# Designing a minibinder against crossover junction endodeoxyribonuclease

Target sequence: MIIIGIDPGYSTGFAVIKLPKQKINLQGNYSHTVLAAGILSFYDGYKELLEEYNPDFVVIEDFKLYPHVNKKWDNLLEVRTLGVIEYITKEKGIPYKFQMPNKKWLWNDKRLETMGVKQKIIHANDAVRHVFEYMYKEMKAIDKGKIHKAEER

Starting binder sequence: GKLRGRLTLTITLDEDGVPKIDVEFIYTDEANDATEDDVYALADKAWDGAMAQVLAMSEEEALAAFKENGKVQIIVDVEQ

A model of the two together, with the target as the first chain:
């Protein structure tokens, strides 16, 4: 399956990742391939990105609203970009989900390097993190060897 | 019959500083009538709860847990 991660902003990070179709074992190895990664200016080229790769799912970083920073122009541009990304994805009929800013302590650069998916471009690297965060949360399968009836231990 | 479980999710850093996730799910089946699918569904519910707590954890909280305890540990109790 193909999942696209999106880090919306003035420089919109994207990562197109091929993953197994089945749920991912937490303790097992799985194959993955970064098909493309980079940046867009806002939402420019996002529609074409979806058309080229025809992903099965899109994961989009949701922004945080801070009351005392809501009037900054950067925040307004992020809201606009997020809205256009969502609209185009929905119009294409592609399933999508919002995620809070990812936890770099869990998906640190050393982990991404070990997995062979780390990107030089910071925003693209953040998009990669969103794909794997989604995969672990939503596509996982608990190993049967880790499930025990209490009396059997 | 009441089916109950406890999921323990543990995150450690290896020698290279790479986070490693380990999970264990222990259940009790009071009426001894739960199917394998019932147990898996309960384990998935516990996993979703545990991951929600991990993803809600701040970087400061996580680093403090690693410093003080050598790990981040989340325990989720669930029942059907």
């Amino acid at each position: 399956m193909i999942i696209i991660g999106i880090d919306p902003g003035y420089s919109t990070g994207f990562a197109v990742i091929k993953l197994p179709k089945q749920k991912i074992n937490l303790q097992g190895n799985y194959s993955h391939t970064v098909l493309a990664a980079g940046i867009l200016s806002f939402y420019d080229g996002y529609k074409e990105l979806l058309e080229e790769y025809n992903p099965d799912f899109v994961v989009i970083e949701d922004f945080k609203l801070y009351p005392h920073v809501n009037k900054k122009w950067d925040n307004l541009l992020e809201v606009r970009t997020l809205g256009v990304i969502e609209y185009i994805t929905k119009e294409k009929g592609i399933p999508y989900k919002f995620q809070m800013p990812n936890k770099k302590w869990l998906w640190n650069d050393k982990r991404l390097e070990t997995m062979g998916v780390k990107q030089k471009i910071i925003h693209a690297n953040d998009a990669v993190r969103h794909v794997f965060e989604y995969m672990y949360k939503e596509m996982k399968a608990i190993d049967k060897g880790k499930i025990h009836k209490a009396e059997e231990r | 019959g009441k089916l109950r479980g406890r999921l323990t999710l543990t995150i450690t850093l290896d020698e290279d500083g790479v986070p490693k996730i380990d999970v264990e799910f222990i259940y009790t089946d009071e009426a001894n009538d739960a199917t394998e699918d019932d147990v898996y569904a309960l384990a998935d519910k516990a996993w979703d709860g545990a991951m929600a707590q991990v993803l809600a954890m701040s970087e400061e909280e996580a680093l403090a847990a690693f410093k003080e305890n050598g790990k981040v540990q989340i325990i989720v109790d669930v029942e059907q």

Every structure and binding outcome here is a computed prediction, not a measurement.

## Candidate 1: D22G + Y27Q

Would D22G + Y27Q improve the parent, the best binder so far, which here is the starting design?

Result: Probably not; it looks far worse, and no reliable complex is predicted. In the parent's second strand, D22 forms a salt bridge with target K146, while Y27 rests against target I147, H148 and K149 and pairs its backbone with H148 and A150. Losing the charge, the ring or both may be responsible. The parent stays.

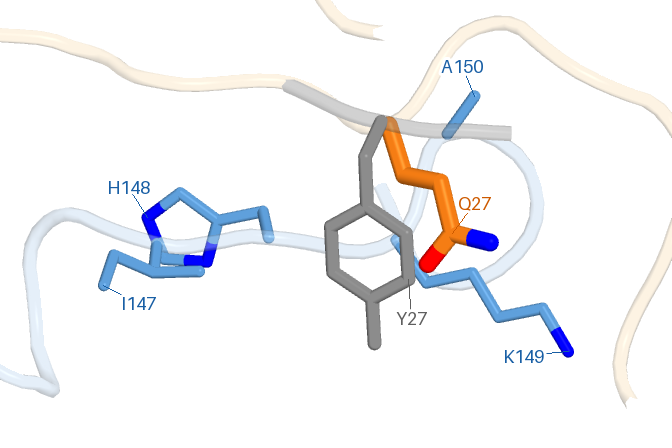
Y27Q overlaid on the parent's pose, with the old side chain gray, the new one orange and target I147, H148, K149 and A150 blue. The close-ups each come from a single predicted structure, whose polar contacts are dashed; the discussion ignores those that don't recur across predictions.

## Candidate 2: P19F + V23F

Suppose P19F + V23F enters the second strand. What happens to binding?

Result: It probably weakens, so the parent stays. F19 keeps proline's contacts with target L106 and N108 but trades R111 for W105. F23 adds target K146 to valine's I142 contact. Elsewhere, binder V18 leaves target R111, and binder M57 loses its backbone hydrogen bond to target K103. Neither mutation can be blamed individually.

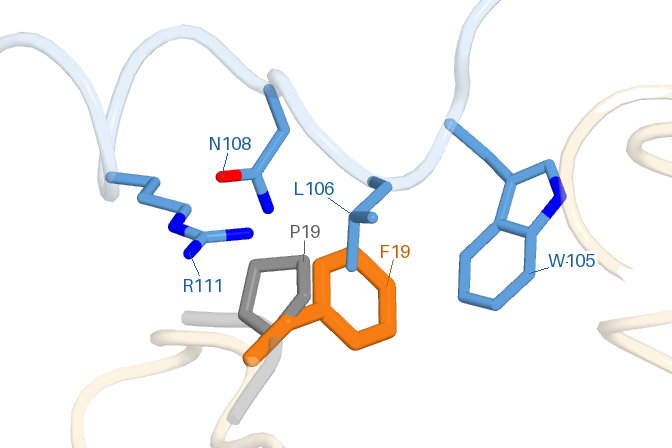
P19F beside target W105, L106, N108 and R111.

## Candidate 3: N32E

What does N32E do to the binder's affinity?

Result: Nothing meaningful; predicted affinity holds steady. This loop residue exchanges a hydrogen bond to target K149 for a salt bridge. Charge pairs near the surface compete with water, which may explain the lack of gain. N32 stays.

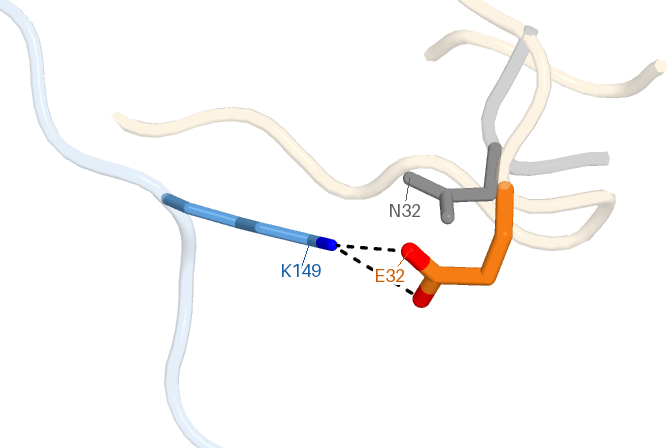
N32E beside target K149.

## Candidate 4: T28F

Would T28F make the binder better?

Result: Probably, yes. Late in the second strand, threonine only grazes target A150, whereas phenylalanine lies against it. The added nonpolar contact plausibly helps, even though binder M57 loses touch with target W105. This candidate becomes the parent.

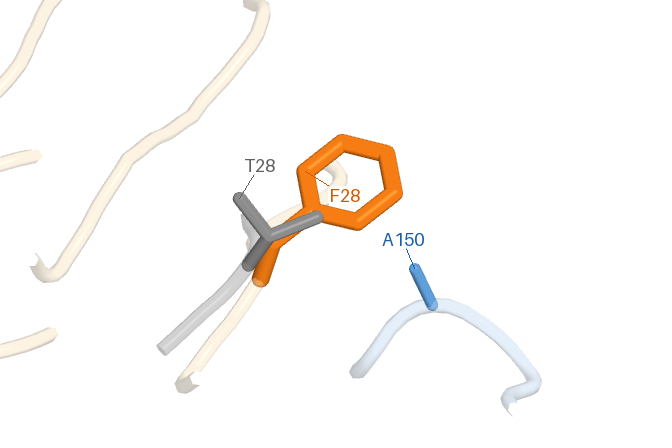
T28F beside target A150.

## Candidate 5: D16Y + I26P

Suppose the binder takes on D16Y + I26P. How does binding respond?

Result: It likely weakens sharply, with no dependable placement on the target. The parent's loop residue D16 only brushes target K110, while I26 contacts target A150. I26 lies between F25 and Y27, whose backbones pair with the target's strand. Proline could distort that pairing, but its effect is not isolated. Neither mutation is kept.

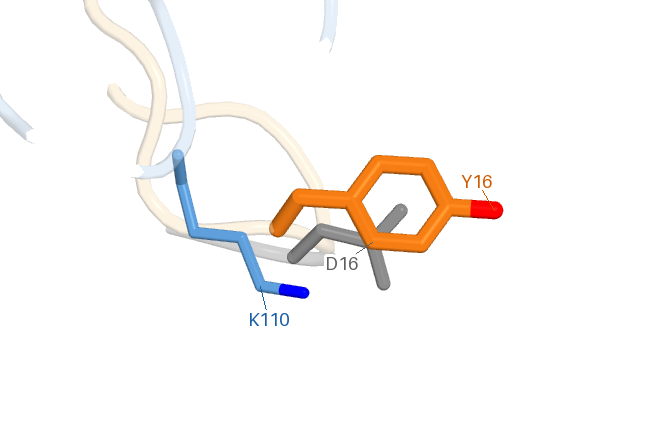
D16Y overlaid on the parent's pose, near target K110.

## Candidate 6: I21L + M51F

What does I21L + M51F do to affinity?

Result: It raises predicted affinity. In the second strand, L21 retains isoleucine's contact with target Y136 but gives up L106. In the first helix, methionine scarcely reaches Y136, whereas F51 nestles among target L106, W107, Y136 and K137. A broad ring seems suited to this largely nonpolar patch, although the credit belongs to the pair. Both carry forward in the new parent.

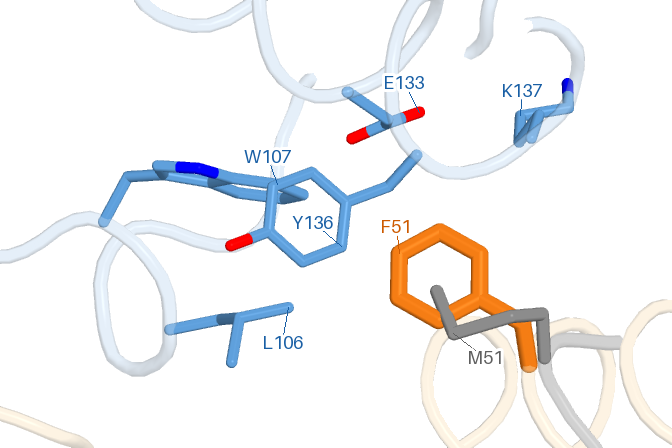
M51F among target L106, W107, E133, Y136 and K137.

## Candidate 7: L55F

Would L55F improve the binder?

Result: Probably not; it looks worse. Like leucine, F55 in the first helix contacts target E133 and K137 and makes a backbone hydrogen bond to K103. Its neighbors change, however: binder W47 loses target Y136 and binder F51 loses target L106, while binder L21 gains L106 and a backbone hydrogen bond to target Q27. The extra bulk may unsettle the nearby rings. L55 stays.

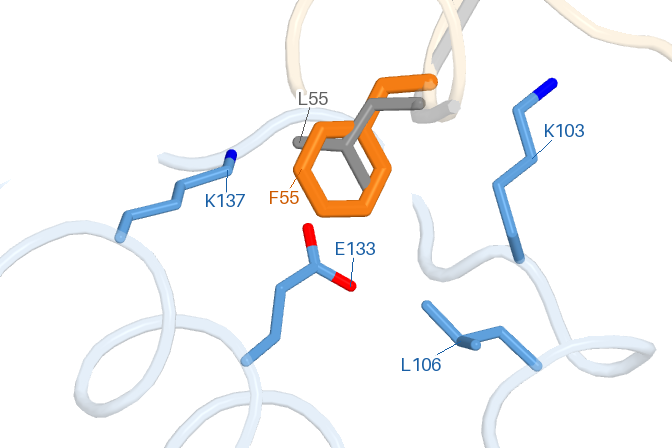
L55F beside target K103, L106, E133 and K137.

## Candidate 8: F28L

Suppose F28L is introduced. What happens to binding?

Result: It probably falls steeply, and the model finds no convincing bound arrangement. Leucine is nonpolar too, but may not reproduce the ring's fit against target A150. That cannot be the whole explanation, since the starting design docks with threonine here. F28 stays.

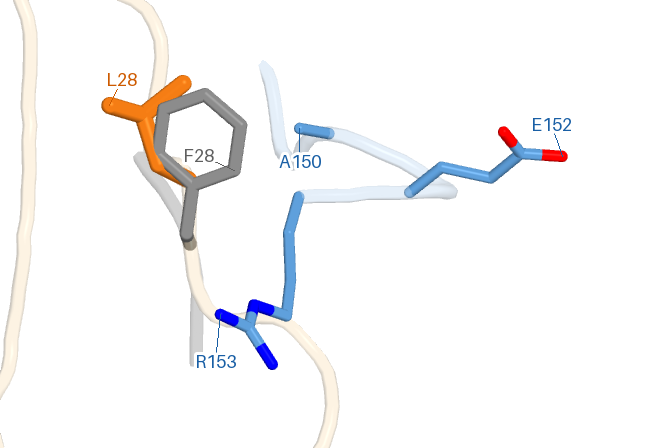
F28L overlaid on the parent's pose, near target A150, E152 and R153.

## Candidate 9: V18I

What does V18I do to affinity for the target?

Result: Very little, by prediction. Early in the second strand, either side chain leans on target K110 and R111, whose long stems offer nonpolar surface. Isoleucine's extra carbon finds no new partner. V18 stays.

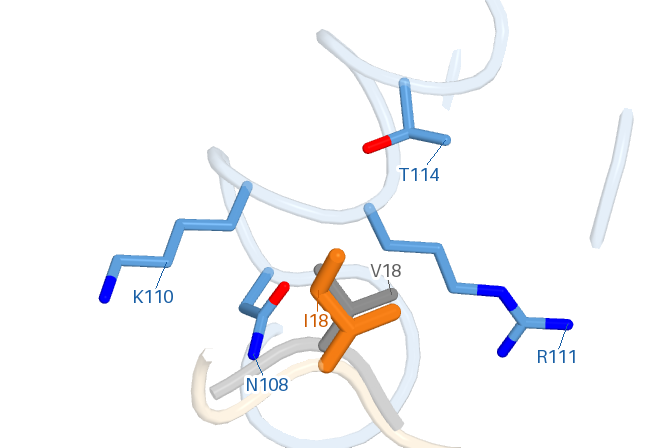
V18I beside target N108, K110, R111 and T114.

## Candidate 10: E59I

Would E59I make a better binder?

Result: Probably not; it looks worse. Glutamate and isoleucine both touch target W105 from the second helix, so the contacts do not explain the decline. A more hydrophobic neighbor for tryptophan is not automatically an improvement. E59 stays.

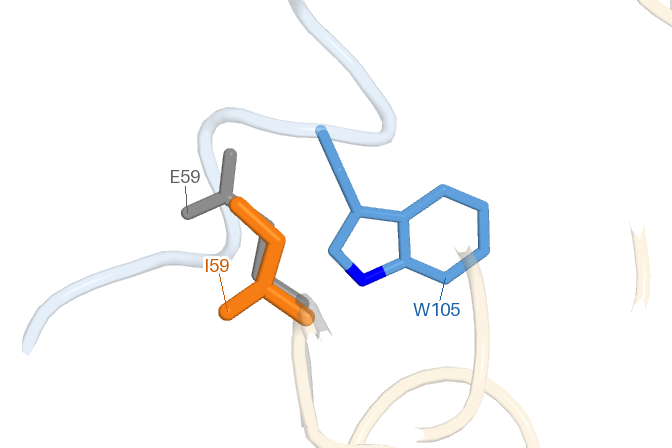
E59I beside target W105.

## Candidate 11: I11M

Suppose the first strand carries I11M. What becomes of binding?

Result: It likely weakens a great deal. Isoleucine contacts target W105 and L106, but methionine keeps only W105. Binder L21 and W47 also lose target Y136, and binder V72 loses W105. The stiffer, branched isoleucine may brace this whole cluster better than a flexible chain can. I11 stays.

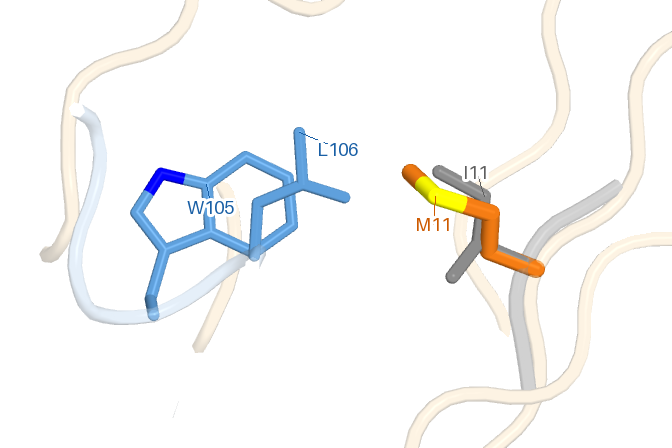
I11M beside target W105 and L106.

## Candidate 12: Y40L

What does Y40L do to the binder's affinity?

Result: It lowers predicted affinity markedly. From the first helix, tyrosine spans target K144 and I147, while leucine reaches only K144. Binder D44 also loses its salt bridge with target K23. The ring's reach appears to matter for covering nonpolar I147. Y40 stays.

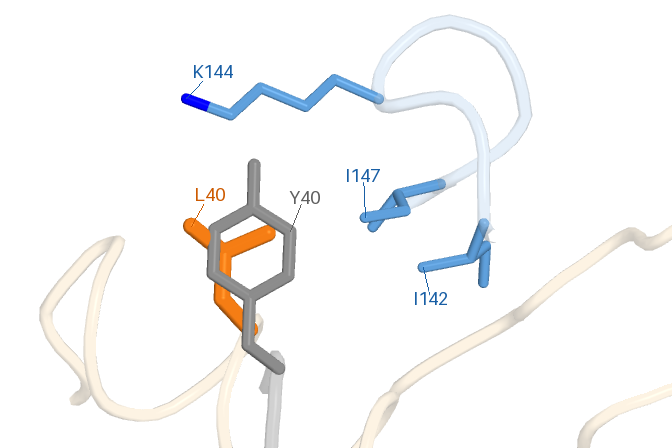
Y40L beside target I142, K144 and I147.

## Candidate 13: P19D + F25Y

Would P19D + F25Y improve the binder?

Result: Probably not; it looks much worse, and no trustworthy complex emerges. The parent's P19 sits against target L106, N108 and R111. F25 contacts target I147 and pairs its backbone with K146 and H148. Both mutations put polar groups on the second strand that could be costly to bury, but their effects cannot be separated. The parent stays.

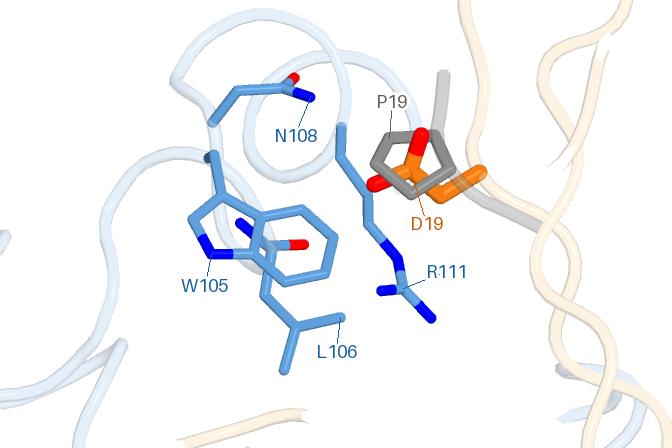
P19D beside target W105, L106, N108 and R111.

## Candidate 14: A62V

Suppose A62V is placed in the second helix. What happens to binding?

Result: Probably little change at all. Valine contacts target W105 as alanine does, while binder E59 loses that contact. The larger side chain may simply redistribute packing around the tryptophan. A62 stays.

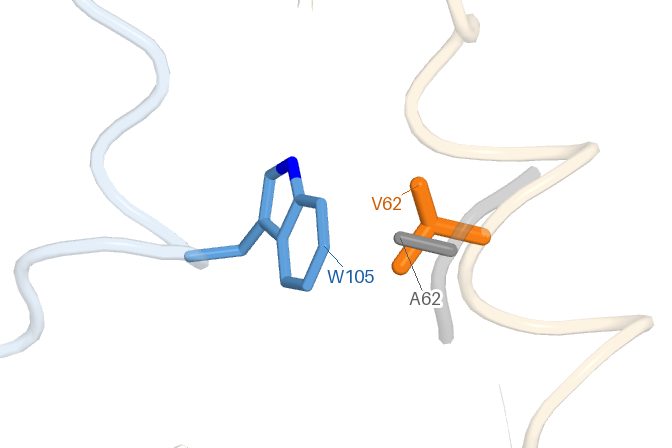
A62V beside target W105.

## Candidate 15: V23W

What does V23W do to affinity?

Result: Predicted affinity rises. In this parent, valine touches target L26, whereas tryptophan stretches from the second strand to target Q27, I142 and K146. Binder D22 gains a hydrogen bond to Q27, and binder D44 switches its salt bridge from target K23 to K140. The broad ring plausibly fills space that valine leaves open. Phenylalanine here was tested only alongside P19F, so that loss does not rule out an aromatic residue. This candidate becomes the parent.

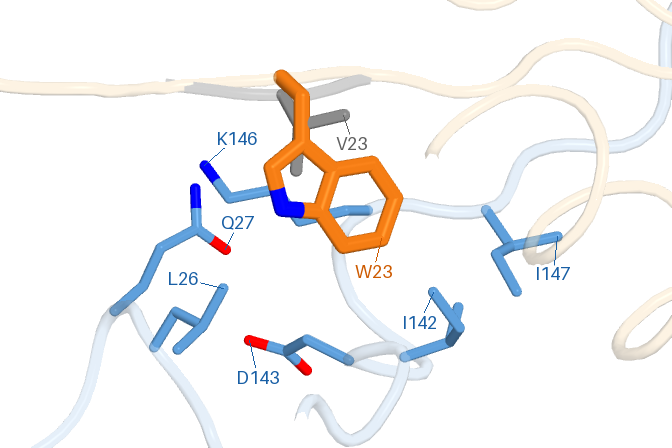
V23W among target L26, Q27, I142, D143, K146 and I147.

## Candidate 16: D29E + E36V

Would D29E + E36V make the binder better?

Result: Probably not; it looks far worse. At the end of the second strand, D29 hardly meets target K149, while E29 lies against it and forms a salt bridge. In the first helix, V36 forfeits glutamate's salt bridge with target K144 and finds no stable partner. Binder W23 and A43 gain target I147, but W23 loses target Q27 and binder L21 loses target Y136. These losses may outweigh the gains, though neither mutation is tested alone. The parent stays.

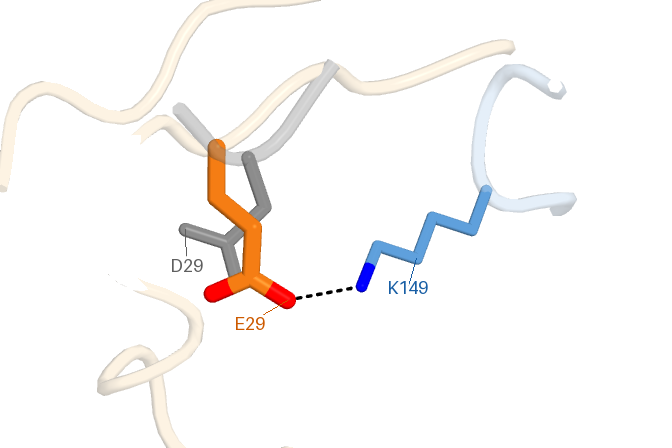
D29E beside target K149.

## Candidate 17: N32D

Suppose the loop carries N32D. How does binding change?

Result: Probably hardly at all. Aspartate turns the hydrogen bond with target K149 into a salt bridge, while binder D16 loses its backbone hydrogen bond to target K110. As with glutamate, adding charge here brings no evident benefit. N32 stays.

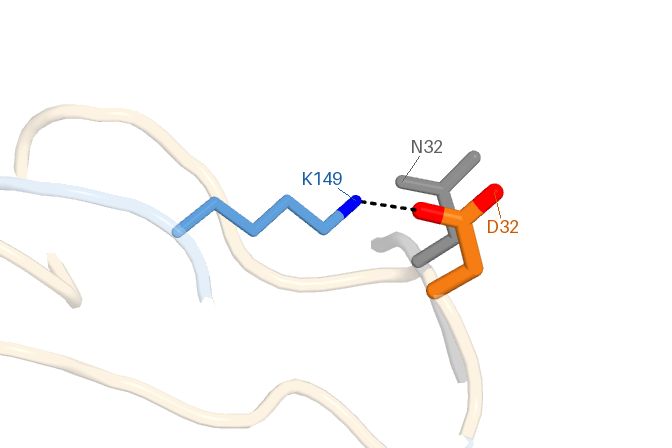
N32D beside target K149.

## The final design

The best design is candidate 15, which carries I21L + V23W + T28F + M51F. It is predicted to bind far better than the starting design, with a confidently modelled interface.

Final binder sequence: GKLRGRLTLTITLDEDGVPKLDWEFIYFDEANDATEDDVYALADKAWDGAFAQVLAMSEEEALAAFKENGKVQIIVDVEQ

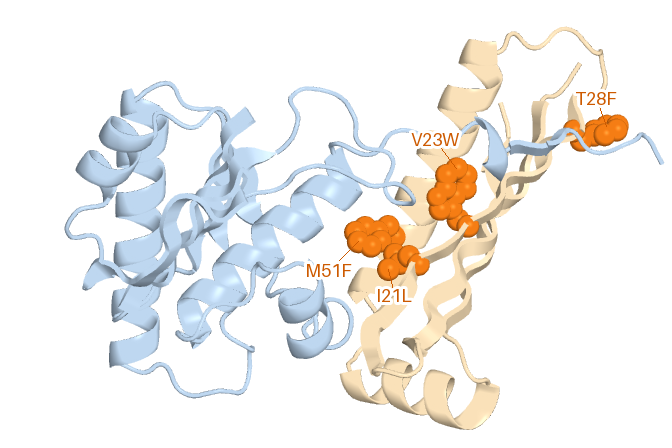
The whole final complex, with the target pale blue, the binder pale orange and the side chains that differ from the start as orange spheres.

## What this target wants from a binder

The predictions favor a binder strand paired with the target's K146 to A150 stretch through the backbones of F25 and Y27. Around it they favor large aromatic side chains: W23 against target Q27, I142 and K146, Y40 reaching target I147, and F28, which contacts target A150 when introduced and E152 in the final model.

They also favor close nonpolar packing around target W105, L106 and Y136, with branched I11, the L21 and F51 combination, and leucine at binder position 55. Acidic binder residues D22, E36, D44 and D48 meet target lysines in the final model, but binder position 32 does about as well neutral as charged. Extra bulk at binder positions 18 and 62 offers no predicted gain.

The mutations to avoid, by prediction, are I11M, F28L and Y40L above all, followed by L55F and E59I. Proline within the pairing strand, replacement of P19 or Y27, and removal of the charge at D22 or E36 also deserve caution, although each appears only in combination with another mutation.